# Editing a minibinder against a Halohasta universal stress protein

The target is a universal stress protein from Halohasta: MGASTAVLVPVAALQGESLSEAVVDLLSSVEVVLLGYHEVPDQTALEQARDQYGERLRRTLSAYASLFEPNAERVATRTVFTHDVQDTIERIAIEEATTAILLPNPAPVIKRVLVPIRGPVNLDQLTTTTAEVVDGTDSEVLLFHAAKSEADRETGEELLSTAADQLETAGVDRDRIETQLRVTRSPLRAITTAAEDSEFVIIGERKPSLADHIFGDVADRLAASTAGPVLVVRKLRSADS

The starting design is a 69-residue minibinder: SDEEAERRMRRRFAGVDLDDEDALRRAVEELLEESEARGSDMTEADILSFLRDRYLGPHEFIALLTILN

The predicted pose of the binder on its target:
Amino acid sequence: MGASTAVLVPVAALQGESLSEAVVDLLSSVEVVLLGYHEVPDQTALEQARDQYGERLRRTLSAYASLFEPNAERVATRTVFTHDVQDTIERIAIEEATTAILLPNPAPVIKRVLVPIRGPVNLDQLTTTTAEVVDGTDSEVLLFHAAKSEADRETGEELLSTAADQLETAGVDRDRIETQLRVTRSPLRAITTAAEDSEFVIIGERKPSLADHIFGDVADRLAASTAGPVLVVRKLRSADS
Amino acid sequence: SDEEAERRMRRRFAGVDLDDEDALRRAVEELLEESEARGSDMTEADILSFLRDRYLGPHEFIALLTILN
Repeated sequence: MGASTAVLVPVAALQGESLSEAVVDLLSSVEVVLLGYHEVPDQTALEQARDQYGERLRRTLSAYASLFEPNAERVATRTVFTHDVQDTIERIAIEEATTAILLPNPAPVIKRVLVPIRGPVNLDQLTTTTAEVVDGTDSEVLLFHAAKSEADRETGEELLSTAADQLETAGVDRDRIETQLRVTRSPLRAITTAAEDSEFVIIGERKPSLADHIFGDVADRLAASTAGPVLVVRKLRSADS
Repeated sequence: SDEEAERRMRRRFAGVDLDDEDALRRAVEELLEESEARGSDMTEADILSFLRDRYLGPHEFIALLTILN
């Protein structure tokens, strides 16, 4: 069989972070690695934390994995105690050969998936992953481009048309695909509005390490949970030289 | 120091219109260039975290990441 999307799902399970049913449904068509992690203060030994909390972390993560039945064969679990969450997520993403990383904020319903497109870098991976993720749902896909001026309109329309064609070729019905171009002096505000009107956002990395900026502070992620889930499609380096 | 780095970031973004992508990008680039010239350890991640913590709601932060990515 051909390669499939593999999504790393880091979960701060001992801090009450959980998986929404809509998120589980969206991930049901892809390979999933659930990473149950717990950040340990530098002055506390990892072995001590593991001895004290390891059984609870494993049980909680196993319960989350069971939400994926009957597709549990596609779900792997990892548990980790760490002093550095960001480094751990990056290391495990490489070890498990994952192609995307999910910020699993709650979403009771996912009707619209926003895919902001800024340029052609990583577009093939972005559209392939998007198609595989929405395959398990009835969600609509909004392909969105904010052009800085009228001079950029044609290029933006070509990007959106290319992305829509790639999604359709990958199996997404055309009637589930909306394209939207906004000419605006404020791309930040336009993308913000589109994200507020969507339940799920898929972002393609155009340079390595975008995921590092999303997962660098677990507590702040929980505190900022008015945004829905975010999937970062990694920009993969060529594996062979 | 962390306090010195935060002060420099606060000063740099004072008066920057966050809705102006070019001004925002220039401010980030100039701050990183100054950090390198000073031998400071400030990274793009530090700057983005500063912006997230001081100026942006979660949807705005997603938009910022999309823009600067």

The binder's fourth helix lies along a largely nonpolar stretch of the target that includes P116, L188, I191, I214 and V230. Its third helix meets the target's H213, while acidic residues earlier in its chain pair with the target's R118, K148 and R189.

All structures and effects here are computed, not measured, by comparing predicted interfaces. Each design edits the current lead and is judged against it.

## E60D and L65R

What do a shorter acid and a new positive charge do in helix 4? E60 rests on the target's T192, and L65 on its L210, H213 and I214.

Together, the edits are predicted to destabilize the complex severely, leaving no reliable pose. Arginine among nonpolar side chains is the likelier problem, though aspartate also suits helices poorly.

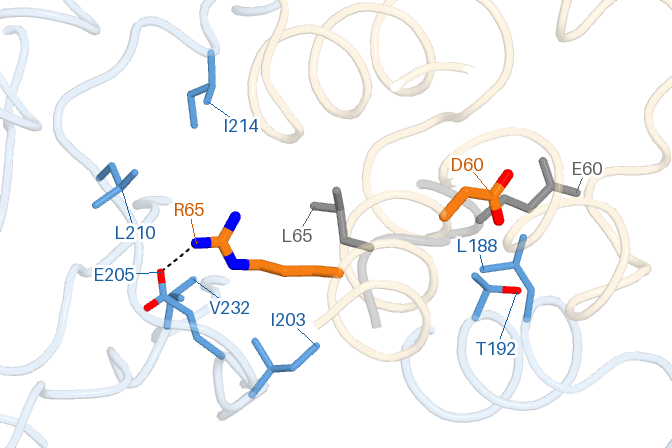
L65R and E60D near the target's L210, I214 and T192, with old side chains gray, new ones orange and target residues blue. Dashes in these pictures mark polar contacts in a single prediction; a bond that most other predictions lack is treated as absent in the text.

## L48A and T66S

What happens when two side chains shrink? L48 lies against the target's H213, and T66 against its P116, R118 and I191.

The pair is predicted to be strongly destabilizing, and the binder's placement becomes uncertain. Both edits remove nonpolar surface, so either could loosen the fit.

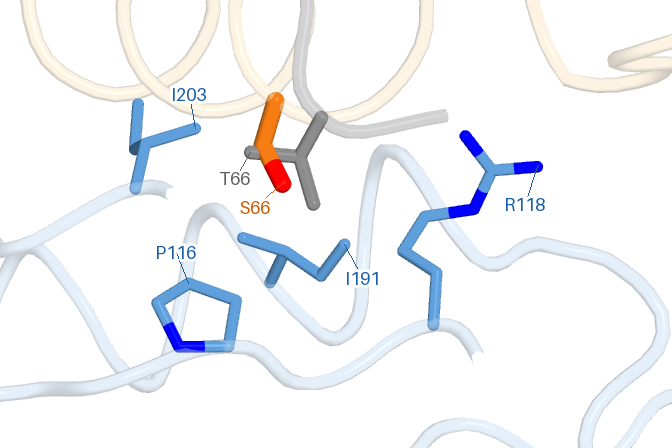
T66S beside the target's P116, R118, I191 and I203.

## F61Y

How does an added hydroxyl play out? F61, in helix 4, only grazes the target's H213.

This edit is predicted to stabilize the complex, and the design becomes the current lead. Y61 hydrogen-bonds to the backbone of H213, so the gain probably comes from adding a polar link while keeping the ring.

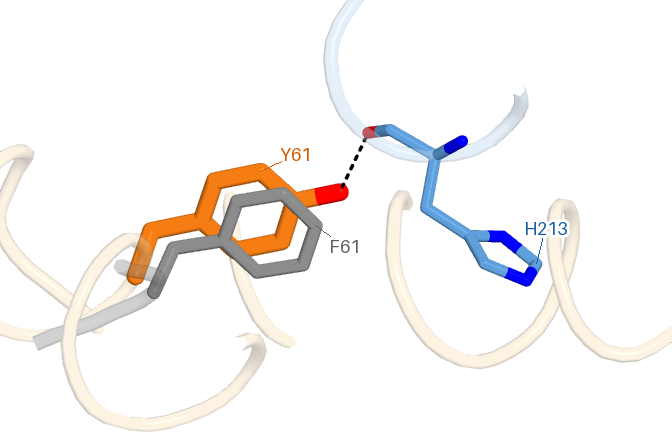
F61Y next to the target's H213.

## N69D

What if the binder ends in an acid? N69 hydrogen-bonds to the target's backbone at G204, R206 and K207, and touches E205 and L210.

A large destabilization is predicted, with no dependable binding mode. Aspartate matches asparagine's shape but cannot donate side-chain hydrogen bonds, which this loop may require. It also adds negative charge near E205.

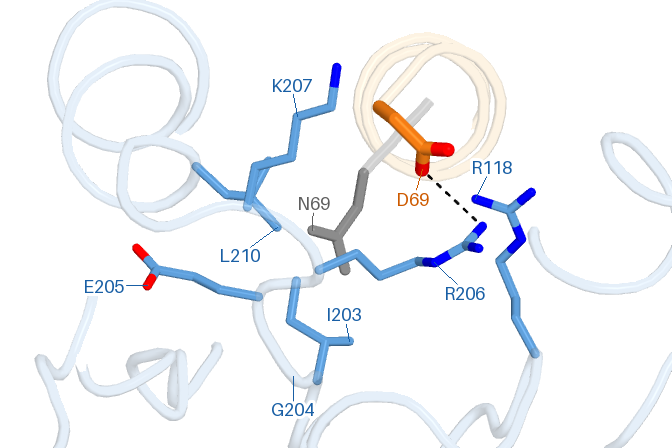
N69D along the target's loop from G204 to K207.

## I62K

How does lysine fare at position 62? This helix 4 isoleucine nestles against the target's V201, A227 and V230.

Lysine is predicted to destabilize the complex sharply, and the binder finds no convincing position. Those nonpolar neighbors probably offer nothing to offset burying a charge.

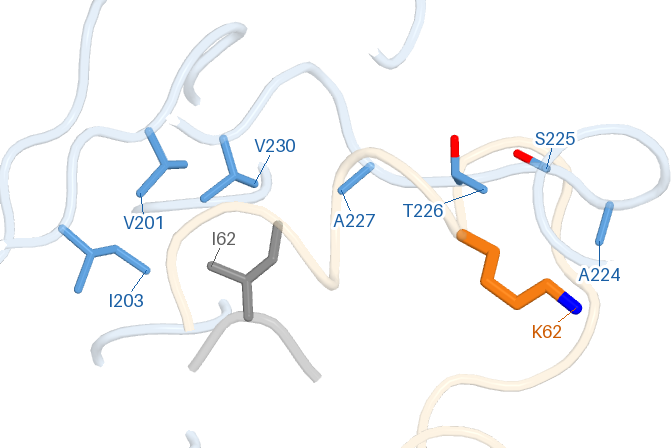
I62K, laid onto the earlier design's pose, near the target's V201, A227 and V230.

## E21A and A63L

What comes of trimming one residue and enlarging another? E21, in helix 2, forms a salt bridge with the target's R118. A63, in helix 4, sits against its L188, I191 and T192.

The complex is predicted to be far less stable, with no trustworthy arrangement. Alanine cannot keep the salt bridge and leucine may crowd the target's helix, but the two effects cannot be separated here.

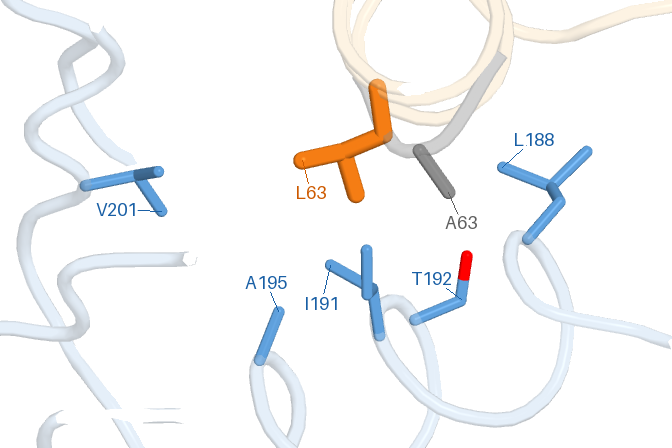
A63L facing the target's L188, I191 and T192.

## A63T and L64Y

What about two neighboring hydroxyl-bearing residues? A63 still faces the target's L188, I191 and T192, while L64 just brushes L188.

Heavy destabilization is predicted, and the docking is unresolved. Threonine is larger than alanine and branches near the backbone, so crowding is again plausible, although the tyrosine may contribute.

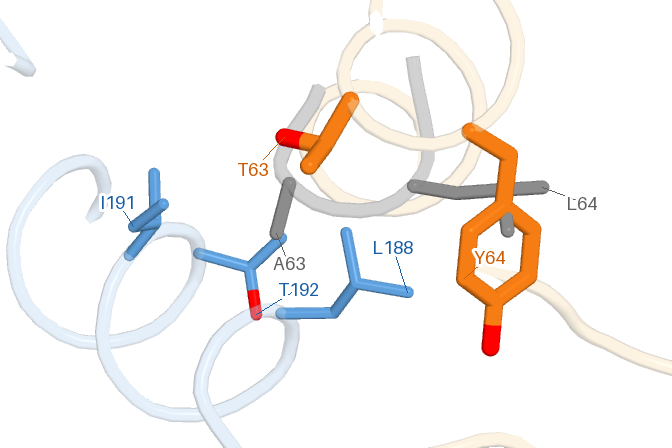
A63T and L64Y near the target's L188, I191 and T192.

## A45S and T66V

What if one position gains a hydroxyl and another loses one? A45, in helix 3, has only a glancing contact with the target's H213. T66 meets its P116, R118 and I191.

The combination is predicted to stabilize the complex, and both edits join the current lead. S45 hydrogen-bonds to H213, while V66 keeps threonine's contacts and adds the target's I203. Valine offers a similar shape with a fully nonpolar surface, which plausibly suits this pocket, but either edit could supply the gain.

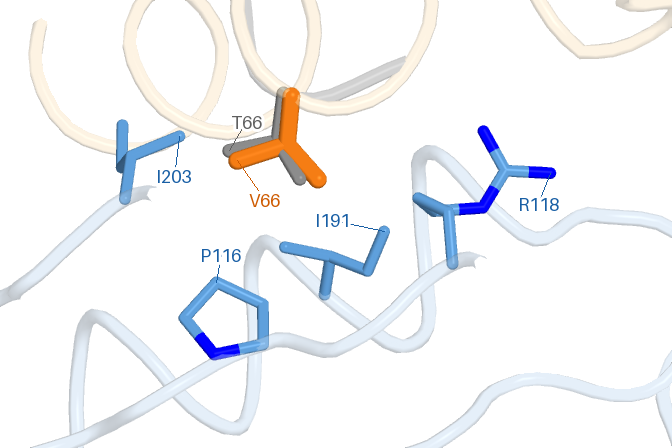
T66V among the target's P116, R118, I191 and I203.

## L48Q and Y61Q

How do two glutamines behave around the target's H213? L48 leans on that histidine, and Y61 bonds to its backbone.

They are predicted to destabilize the complex greatly. Q48 still touches H213, but Q61 loses the backbone bond and rests on the target's L222. The binder's S45 also loses its bond to H213, and its I67 loses one to the target's R118. Flexible polar chains seem to support this region less well than leucine and a ring.

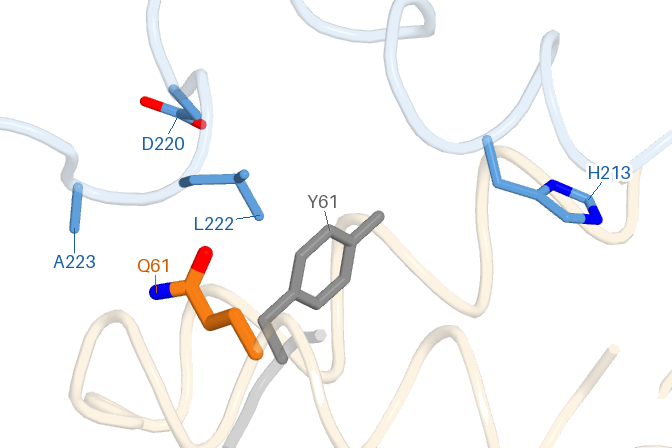
Y61Q near the target's H213 and L222.

## L18Y and V66E

What do a ring in a loop and an acid in helix 4 bring? L18 hardly contacts the target's L188, while V66 fits among its P116, R118, I191 and I203.

The prediction is a destabilized complex. Y18 stays peripheral. E66 gains a salt bridge and a backbone hydrogen bond with the target's R206 but loses I191, and the binder's S45 leaves H213 for the target's Q86. The new charge pair may not repay the cost of an acid in a mostly nonpolar pocket.

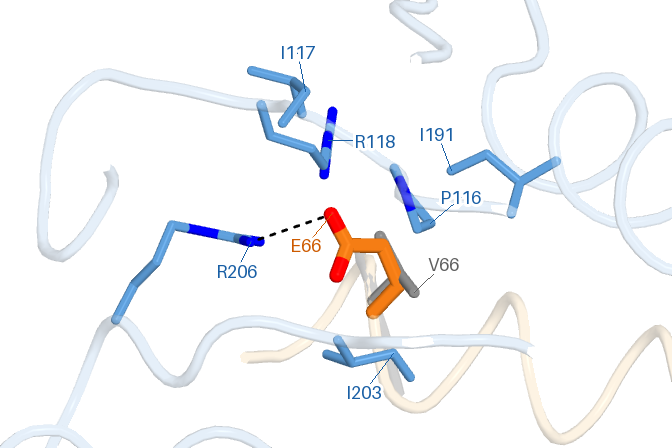
V66E with the target's R118, I191, I203 and R206.

## G15R and H59K

What is the effect of two more basic residues? G15, in a loop, has no lasting contact with the target. H59, in helix 4, lies on the target's A195, E196 and A227.

These edits are predicted to destabilize the complex. R15 finds no steady partner, while K59 keeps histidine's contacts and bonds to the target's backbone at A195, S198 and A227. However, the binder's I62 loses V201 and A227, and its A63 loses L188, suggesting that helix 4 sits less snugly.

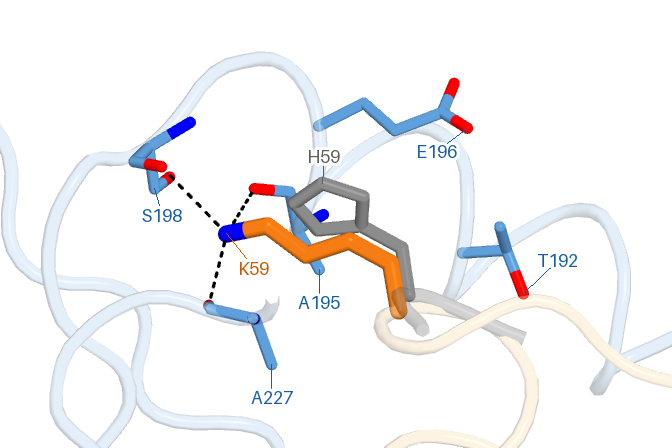
H59K near the target's A195, E196, S198 and A227.

## H59D and N69S

What happens with smaller polar residues at both ends of helix 4? H59 touches the target's A195, E196 and A227, and N69 bonds to its backbone at G204 and R206.

Predicted stability drops steeply, and no pose is well supported. Aspartate may repel E196, while serine may be too short to replace asparagine's bonds.

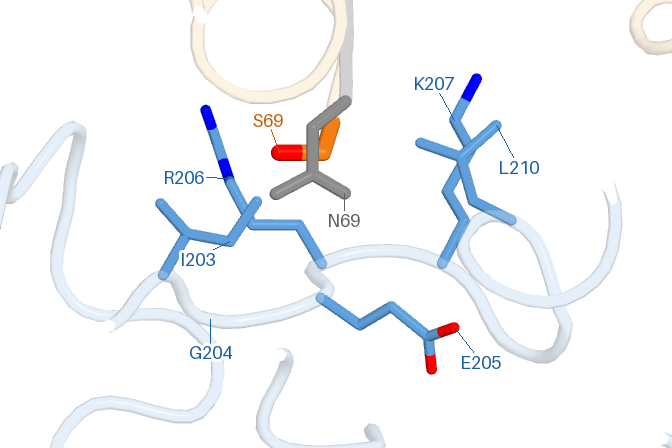
N69S beside the target's G204, E205, R206 and K207.

## L48F and R52L

How does a more hydrophobic helix 3 fare? L48 contacts the target's H213, and R52 only skims its G216.

The two edits are predicted to stabilize the complex, and both enter the current lead. F48 stays on H213, L52 settles against the target's V218 and R221, and the binder's D53 gains a salt bridge to R221. Added nonpolar contact and one less positive charge near R221 could both help, though neither edit is tested alone.

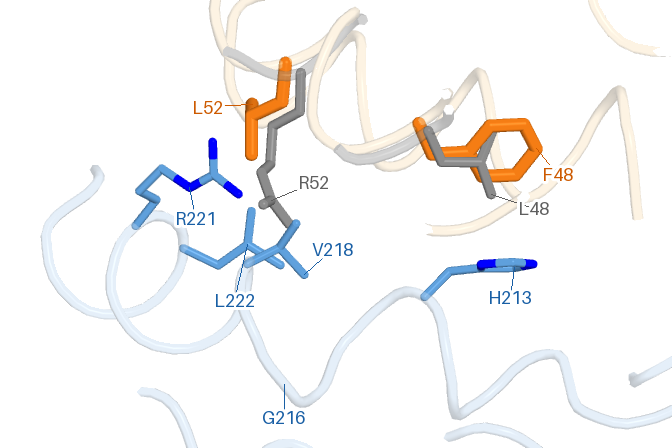
R52L and L48F with the target's H213, V218 and R221.

## A63I

What does isoleucine alone do at position 63? The alanine there is in contact with the target's L188, I191 and T192.

This edit is predicted to destabilize the complex drastically, leaving the binder without a credible placement. With leucine and threonine showing the same pattern in paired edits, the simplest inference is that only a very small side chain fits.

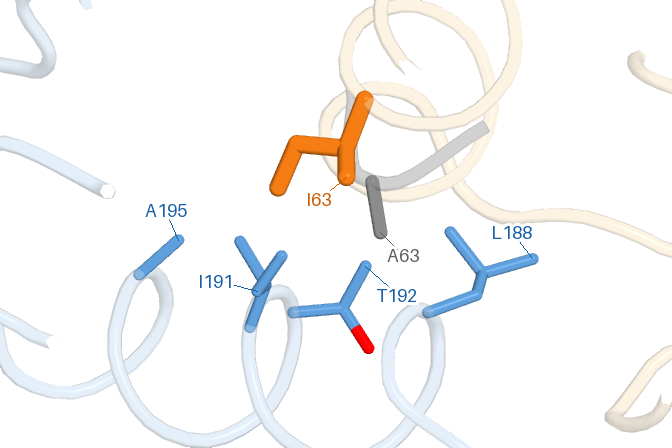
A63I facing the target's L188, I191, T192 and A195.

## V66I and N69S

What follows from enlarging residue 66 and shortening residue 69? V66 contacts the target's P116, R118, I191 and I203, while N69 bonds to its backbone at G204, R206 and K207.

The result is a large predicted destabilization. I66 keeps all of valine's partners, but S69 loses the hydrogen bonds and touches only the target's L210. The binder's L68 also loses its backbone bond to K207. That points toward serine, without clearing isoleucine.

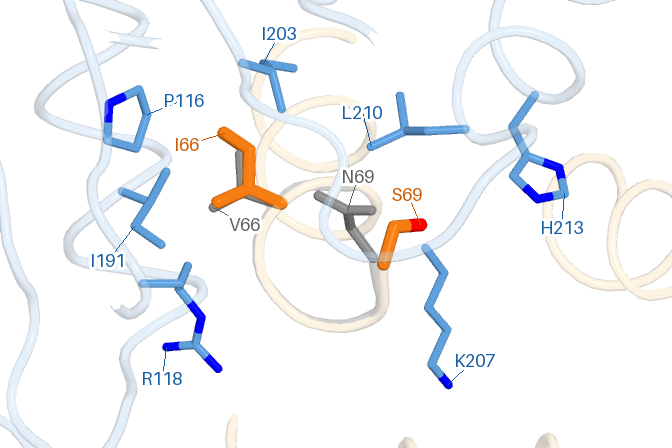
V66I and N69S near the target's P116, I203, K207 and L210.

## H59Y and L65M

How do a larger ring and a more flexible chain affect helix 4? H59 now rests on the target's A195, E196 and T226, and L65 on its H213.

This design is predicted to destabilize the complex. Y59 hydrogen-bonds to T226, and M65 trades H213 for the target's I203, L210 and I214. Meanwhile, the binder's S45 and L68 lose their bonds to H213 and K207, which may outweigh those gains.

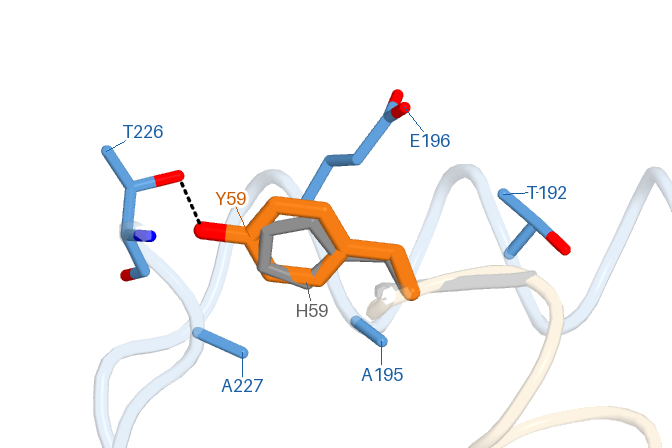
H59Y near the target's A195, E196, T226 and A227.

## M9I and H59K

What does lysine 59 do alongside an edit in helix 1? M9 makes no consistent target contact, and H59 lies against the target's A195, E196 and T226.

Destabilization is the predicted result. I9 also lacks a steady partner. K59 again bonds to the target's backbone at A195, S198 and A227, and the binder's A63 again loses L188. The repeat suggests that lysine disturbs the helix's seating, though it is never tested alone.

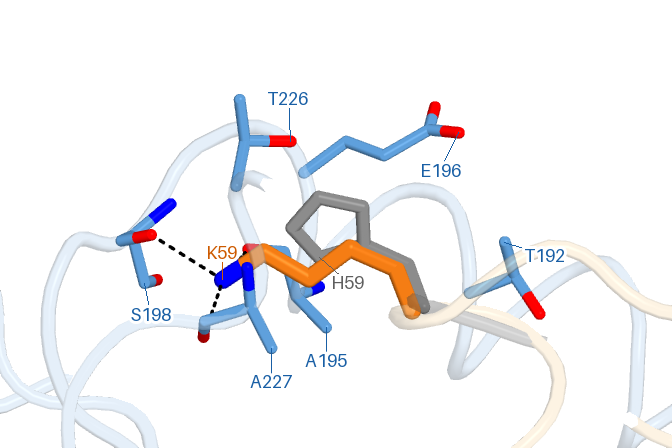
H59K with the target's A195, E196, S198, T226 and A227.

## What this target wants from a binder

The best design carries A45S, L48F, R52L, F61Y and T66V: SDEEAERRMRRRFAGVDLDDEDALRRAVEELLEESEARGSDMTESDIFSFLLDRYLGPHEYIALLVILN

Its modelled interface is confident, and it is predicted to form a far more stable complex than the starting design.

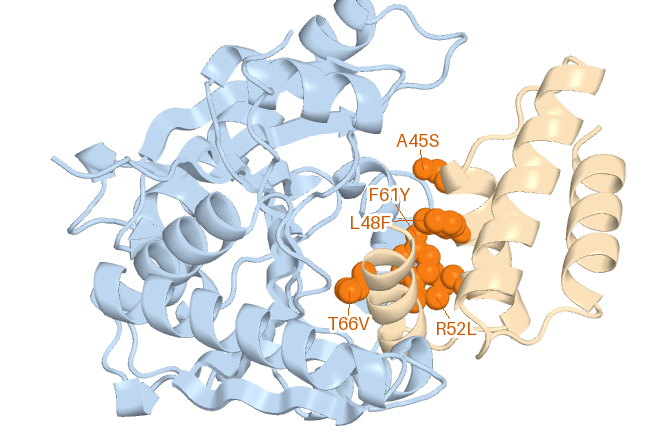
The whole final complex, with the target pale blue, the binder pale orange and side chains that differ from the start as orange spheres.

The predictions favor a closely fitted helix 4, with nonpolar I62 against the target's V201 and V230, tiny A63 against its L188, I191 and T192, and V66 in its P116 and I203 pocket. Histidine at binder position 59 and leucine at 65 hold up best, although their replacements all came with second edits.

Around the target's H213, the favored binder has Y61 and S45 for hydrogen bonds and F48 for packing, with L52 extending the contact to the target's V218 and R221. N69 secures the binder's end to the target's backbone at G204, R206 and K207. The binder's acidic D19, E21, D22 and D53 pair with surrounding basic residues on the target.

The predictions argue against charges at binder positions 62, 65 and 66, anything larger than alanine at 63, and giving up the amide at 69. They also disfavor new polar contacts that come at the expense of existing packing and hydrogen bonds.